The binder covers a largely helical surface of UPF0342 protein M6_Spy0643, from Bacillota. Phenylalanines, isoleucines and methionines give this surface its nonpolar character, with glutamines, serines and glutamates around them and a short loop along one part of it.

Target sequence: MSQEIYDYANQLERAVRALPEYQKVLEVKEAIQADASASQLFDEFVAMQEKIQGMMQSGQMPTAEEQTSIQELSQKIEANDQLKAYFEAQQALSVYMSDIERIVFAPLKDLVK

The starting design, a minibinder of 63 residues: SELLARILRRIARATIRRARRRGRKALERVRRFLEQYRRSTGDPDVIAAATDLLREVDEALRQ

Co-folded model of the target and the binder:
């Protein structure tokens, strides 16, 4: 069987999309998008995540007001079943993707032993 | 809040990986954020996450 390494990579990409964990993330994201209040809460989370990342990169501390807002938003997310399901599904997918990464990069790690 | 700690770990790990490539000053900025946030938060899960992440940053700075 003559297949280029890129054919295997494309097969892996299709297999990842077929994972129950991947399908679960899509399912929950669609449910969030269909619910106006969940969608607004998700947008607030995305904005908060970007802000924290920027502060971390610049070495700037969030203000007391920003820390309170972050805590309040985290509480709202934990109280929202759809957002909570999204983070749980993302975590499960992340574990699976970490295993795949470890397998794919093992040959490179072997070269530096 | 376990959720907030998990979010912080996810953002920080990606940011530390990028900062390793950019150099010492970028890592020092991440350390400054984590030190200050750990001191100001009352959330024990966040304190634990920041402490673990500071270990990672300090290890990166020693290389």
């Amino acid at each position: 069987m003559s297949q280029e390494i890129y054919d295997y990579a494309n097969q892996l990409e299709r297999a990842v999309r077929a994972l129950p964990e991947y399908q679960k993330v899509l399912e929950v994201k669609e449910a969030i998008q269909a619910d106006a209040s969940a969608s607004q809460l998700f947008d607030e989370f995305v904005a908060m995540q970007e802000k924290i990342q920027g502060m971390m990169q610049s070495g700037q501390m969030p203000t007391a007001e920003e820390q309170t807002s972050i805590q309040e938003l985290s509480q709202k997310i934990e109280a929202n079943d759809q957002l909570k399901a999204y983070f749980e599904a993302q975590q499960a997918l992340s574990v699976y993707m970490s295993d795949i990464e470890r397998i794919v990069f093992a040959p490179l790690k072997d070269l530096v032993k | 809040s376990e959720l907030l700690a998990r979010i912080l770990r996810r953002i920080a790990r990606a940011t530390i990986r990028r900062a390793r490539r950019r150099g010492r000053k970028a890592l020092e900025r991440v350390r400054r954020f984590l030190e200050q946030y750990r001191r100001s938060t009352g959330d024990p899960d966040v304190i634990a996450a920041a402490t673990d992440l500071l270990r990672e940053v300090d290890e990166a700075l020693r290389q």

All structures here are models, and the effects on binding are estimates drawn from them that no experiment has tested. Every replacement is in the binder, and each trial is compared with the running best, initially the starting design.

Problem. What does R6S/R29Y do, with one replacement in each of the binder's first two helices?

Solution. Predicted affinity holds level, and the starting design stays. Y29 lies against target Q57, S58 and G59 as the arginine did, but loses the hydrogen bond to the Q57 backbone, which therefore seems dispensable. Position 6 only grazes target Q91 either way.

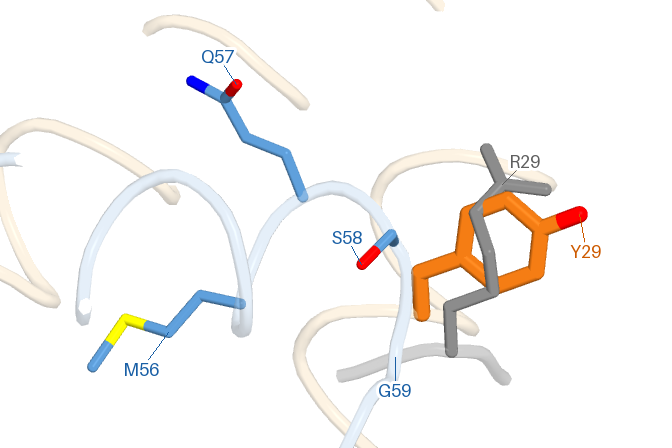
R29Y beside target M56 through G59, with the old side chain gray, the new one orange and target residues blue. In every panel, a dashed line is a polar contact in that particular model; a bond that most other predictions lack is treated as absent in the text.

Problem. How does S1F/Y37H fare, changing the N-terminus and helix 2?

Solution. It ranks far lower and is dropped. F1 trades the serine's hydrogen bonds to target S74 and E78 for contact with Q71 and Q75. The smaller, more polar H37 hardly reaches target P62 and Q67, where tyrosine packed. Either loss could be responsible.

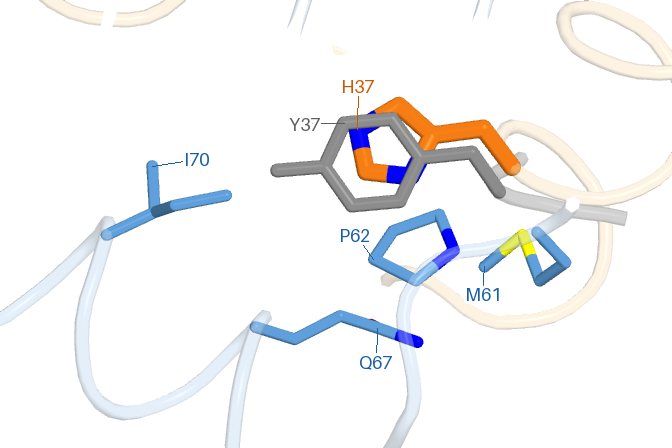
Y37H with target M61, P62, Q67 and I70.

Problem. What follows from A12N/Y37F, in helices 1 and 2?

Solution. Predicted affinity falls sharply, and the pair is discarded. The variant cannot be placed reliably on the target, so its contacts are unknown. A12 had rested against target M56, where a larger, polar asparagine may fit poorly, but Y37 has lost its hydroxyl too.

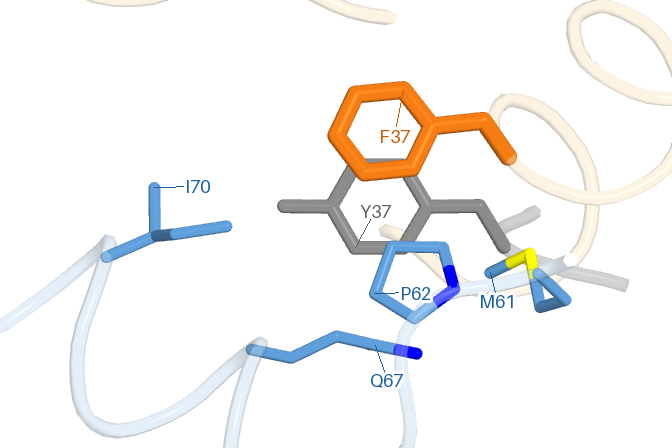
Y37F near target M61, P62, Q67 and I70.

Problem. And Y37W/S40A, both in helix 2?

Solution. The ranking is essentially unchanged, so neither is kept. The larger ring of W37 shifts from target P62 and Q67 to the nonpolar I52 and I70, while A40 cannot make the serine's hydrogen bond to Q67. Both may be harmless, or they may offset each other.

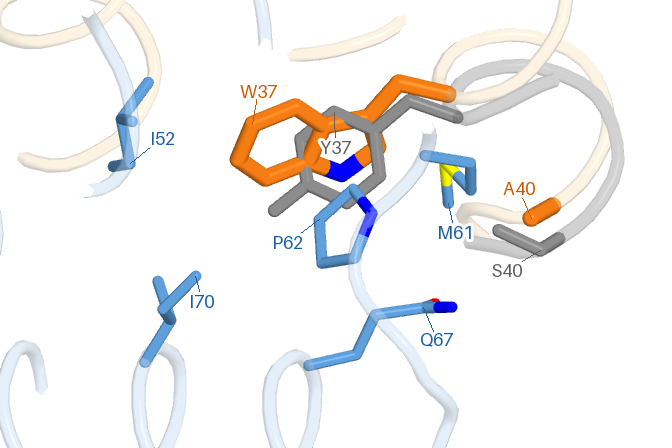
Y37W/S40A with target I52, M61, P62, Q67 and I70.

Problem. What happens with R6Y/Y37F?

Solution. It comes out even in the prediction and is not adopted. Y6 settles against target Q91, which the arginine only brushed, and F37 keeps P62 while letting go of Q67. Since phenylalanine is tolerated here, A12N becomes the likelier cause of the earlier fall.

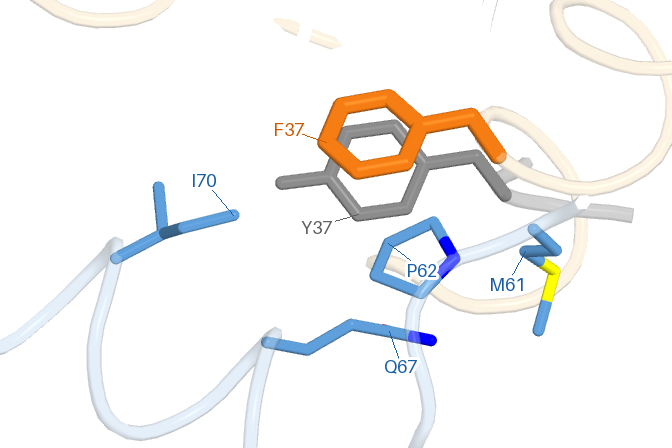
Y37F beside target M61, P62, Q67 and I70.

Problem. Where does A12W/F33L, spanning helices 1 and 2, leave the design?

Solution. It is far inferior by the score and is set aside. No dependable binding arrangement emerges. Both original residues touched target M56, and F33 also covered M55 and P62. Tryptophan may crowd this patch, or leucine may cover too little of it.

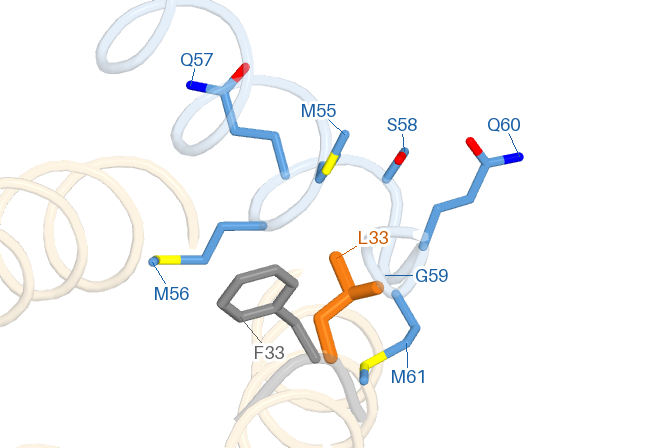
F33L, overlaid on the earlier design's pose, with target M55 through M61.

Problem. What is the effect of I7L/R10Q, about a turn apart in helix 1?

Solution. Predicted affinity rises, and this becomes the running best. L7 keeps the isoleucine's contact with target F45 and adds Q49 and F87, so its different branching seems to suit the space. Q10 lies against target Q91 and S94, whereas arginine only skimmed Q49, F87 and Q90. Binder R6 also gains packing on F87 and a salt bridge to E88. The two replacements cannot be credited separately.

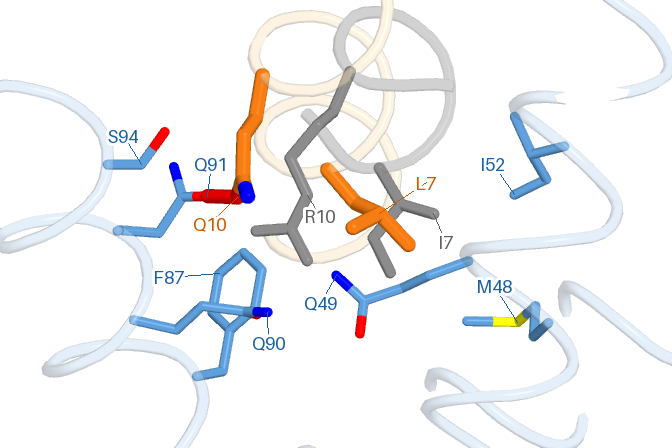
I7L/R10Q among target M48, Q49, I52, F87, Q90, Q91 and S94.

Problem. How does R17N/D43S, in helix 1 and a loop, compare?

Solution. It ranks about the same and is not retained. N17 preserves the hydrogen bond to target S98 but gives up the arginine's packing and its salt bridge to E101, suggesting that this charge pair is not essential. Position 43 loses only a faint contact with target Q71.

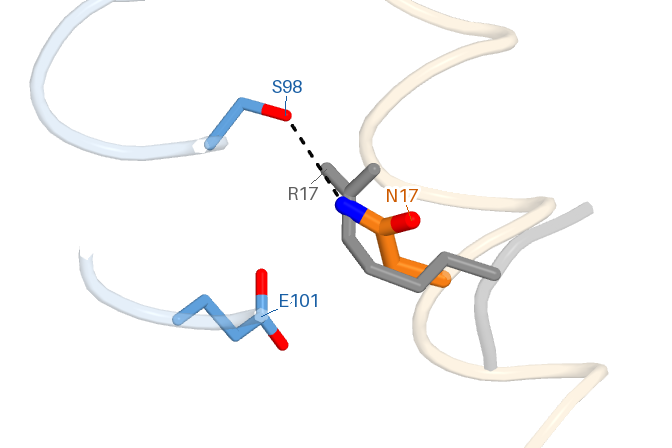
R17N with target S98 and E101.

Problem. What comes of R6K/I11V, both in helix 1?

Solution. Predicted affinity barely moves, and the running best stands. K6 still rests on target F87 but lacks the salt bridge to E88. The shorter V11 loses target Q49 while holding I52, Q53 and M56, which may be the contacts that matter more.

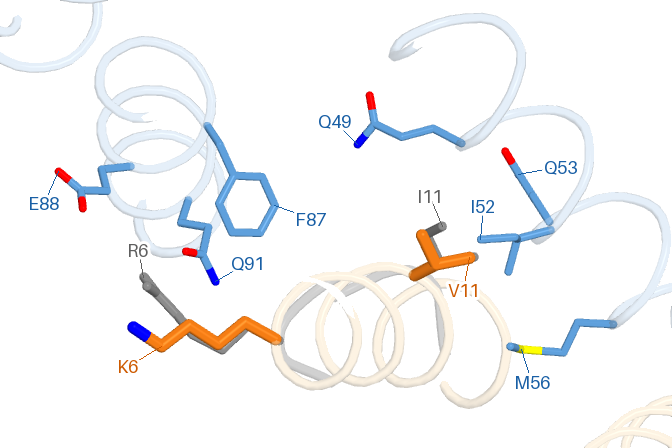
R6K/I11V with target Q49, I52, Q53, M56, F87, E88 and Q91.

Problem. What should we expect of L3F/T15V, also in helix 1?

Solution. The pair is expected to enhance affinity and is carried forward. F3 retains the leucine's packing on target S74, I77, E78 and F87 and reaches F45, plausibly filling an aromatic site more completely. V15 swaps threonine's hydroxyl for a methyl beside target M56 and adds Q57. Either could supply the gain, which comes despite lost hydrogen bonds from binder residues 1 and 3 to E78.

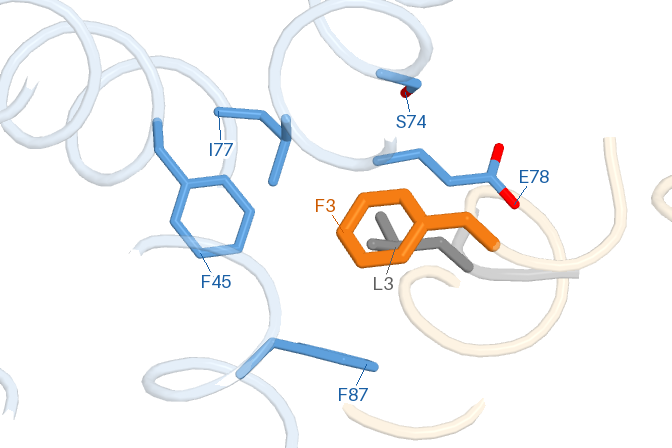
L3F among target F45, S74, I77, E78 and F87.

Problem. Does A14R/Q36D, in helices 1 and 2, change the ranking?

Solution. There is no appreciable shift, and it is not taken up. R14 forms a hydrogen bond to target Q53, where alanine had no lasting contact. D36 rests on target M61 as glutamine did, and binder F33 adds G59 and M61. Extra contacts need not raise predicted affinity.

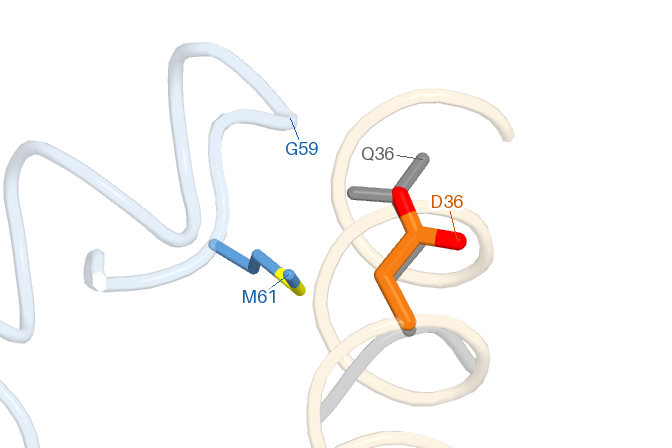
Q36D with target G59 and M61.

Problem. What about L34A/Q36D, both in helix 2?

Solution. This ties with the running best, which remains. Neither leucine nor alanine at 34 touches the target steadily, and position 36 again stays on target M61. Shortening the side chain at 36 and making it negative appears roughly neutral.

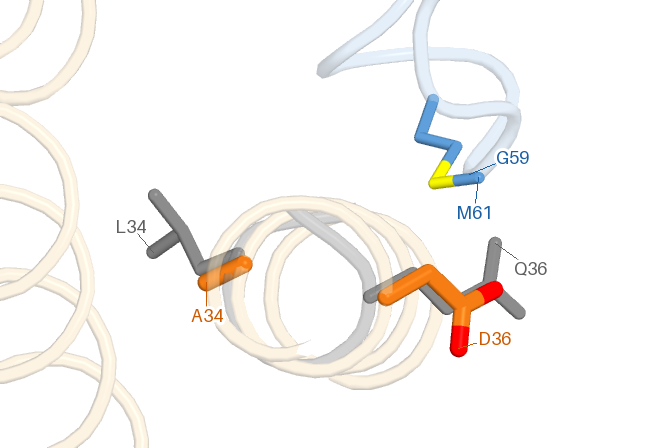
L34A/Q36D near target G59 and M61.

Problem. What results from A12G/R17P/Q36D, two of them within helix 1?

Solution. It comes out ahead in the prediction and becomes the running best. G12 pulls back from target M56, P17 abandons S98 and E101, and D36 stays on M61. Meanwhile binder R18 packs against E101, Q10 hydrogen-bonds to Q90, and the F3 backbone regains its bond to E78. Glycine and proline usually destabilize helices, so a local adjustment of helix 1 is conceivable, but the contacts do not establish the cause.

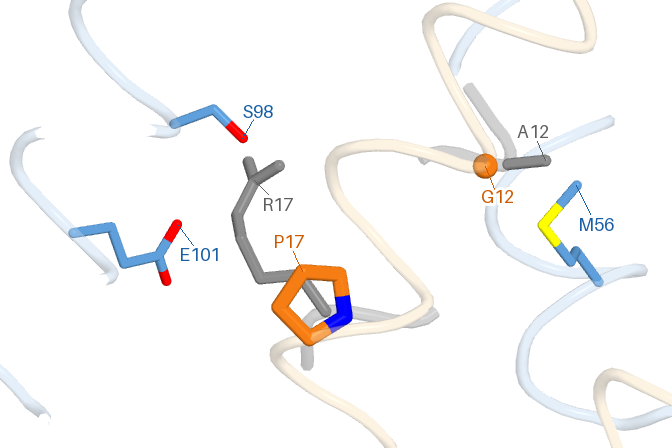
A12G and R17P with target M56, S98 and E101.

Problem. How does V15F/R21V, in the later turns of helix 1, turn out?

Solution. It is expected to reduce affinity and is dropped. The bulkier F15 keeps target M56 and Q57 but loses Q53. V21 touches target F105 and L108 but forfeits the arginine's salt bridge to E101. Binder Q10 also loses its bond to Q90, and V30 leaves M56. Crowding or the missing charge could account for the decline.

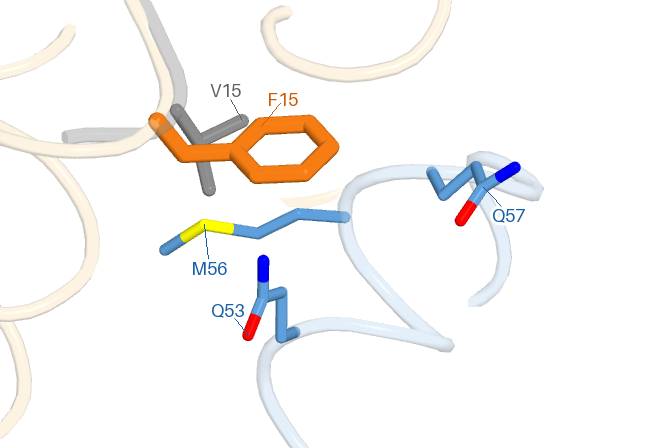
V15F with target Q53, M56 and Q57.

Problem. What does F3Y/L8M/R13Q do in helix 1?

Solution. Predicted affinity falls steeply, so none is kept. Y3 has the same contacts as phenylalanine. Position 8 only brushes target M56 and position 13 only S98, having lost faint contacts with I52 and V95 respectively. These changes hardly explain the drop, although placing a hydroxyl among target F45, I77 and F87 could be costly.

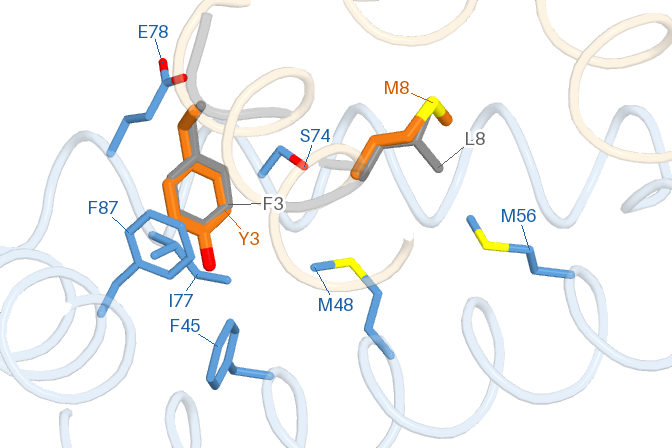
F3Y and L8M with target F45, M48, M56, S74, I77, E78 and F87.

Problem. Where does G12A/S40Q land, restoring alanine in helix 1 and lengthening a side chain in helix 2?

Solution. It ranks level, leaving the running best in place. A12 recovers packing on target M56, and Q40 matches serine by resting on M61 and hydrogen-bonding to Q67. Glycine thus seems unnecessary for the earlier gain, with either small residue acceptable at 12.

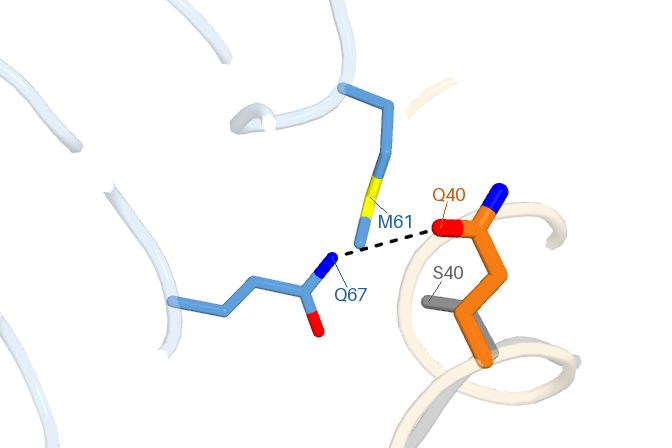
S40Q with target M61 and Q67.

Problem. What is predicted for V30K/Y37H, both in helix 2?

Solution. It comes out far behind and is discarded. K30 keeps valine's contact with target M56 and adds packing and a hydrogen bond at the Q57 backbone. H37 loses target Q67 and scarcely meets P62. Both variants with this histidine rank far lower, which implicates it, though it is never tested alone.

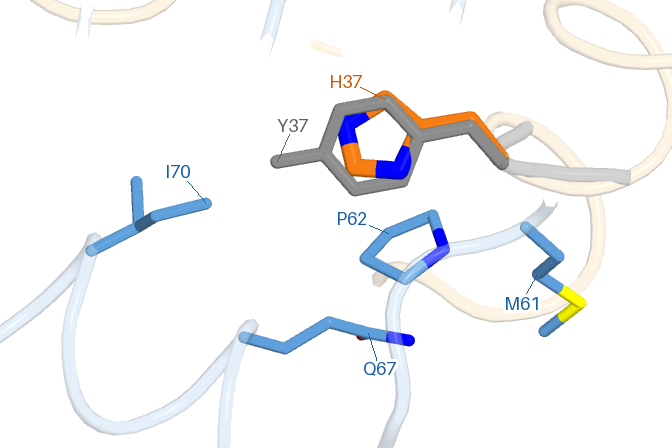
Y37H near target M61, P62, Q67 and I70.

Problem. How does L8I/R32N, in helices 1 and 2, perform?

Solution. Predicted affinity is much the same, and the pair is not adopted. I8 packs against target I52, which leucine only grazed, while N32 stays marginal near G59 and loses arginine's faint touch on S58. Both positions appear peripheral.

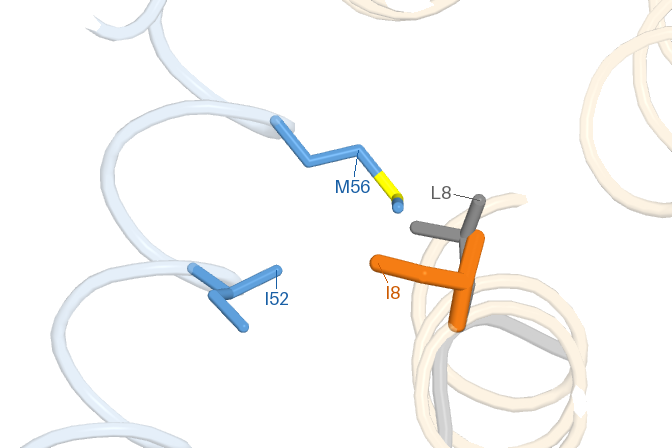
L8I with target I52 and M56.

The best design overall carries L3F/I7L/R10Q/A12G/T15V/R17P/Q36D. It ranks far higher than the start, and its interface is predicted with confidence.

Final sequence: SEFLARLLRQIGRAVIPRARRRGRKALERVRRFLEDYRRSTGDPDVIAAATDLLREVDEALRQ

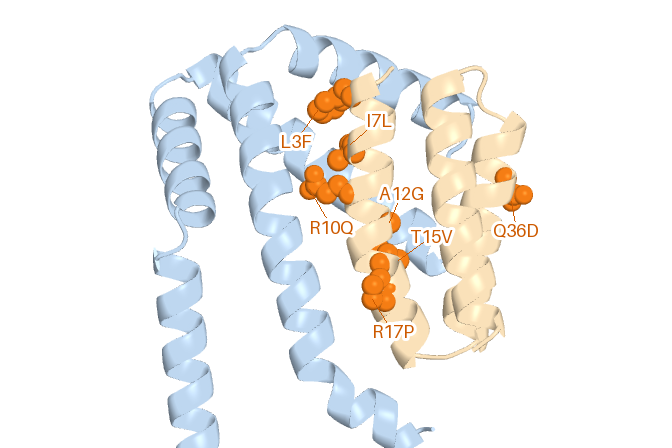
The final complex, with the target pale blue, the binder pale orange and side chains that differ from the start as orange spheres.

For this target, the predictions favor a nonpolar face on binder helix 1. Phenylalanine at 3 and leucine at 7 meet target F45 and F87, while isoleucine or valine at 11 and valine at 15 cover the region around M56. Position 12 does best kept small. From helix 2, F33 covers target M55, M56 and the loop through P62, and position 37 accepts tyrosine, phenylalanine or tryptophan.

Around this core, the favored design places glutamine at 10 against target Q90 and Q91, and arginines at 18 and 21 against E101. Polar contacts from positions 6, 17, 29 and 40 appear more negotiable. The predictions argue against histidine at 37 and asparagine or tryptophan at 12, and advise caution with tyrosine at 3, leucine at 33, phenylalanine at 15 and removal of the charge at 21, although each of these is seen only alongside other replacements.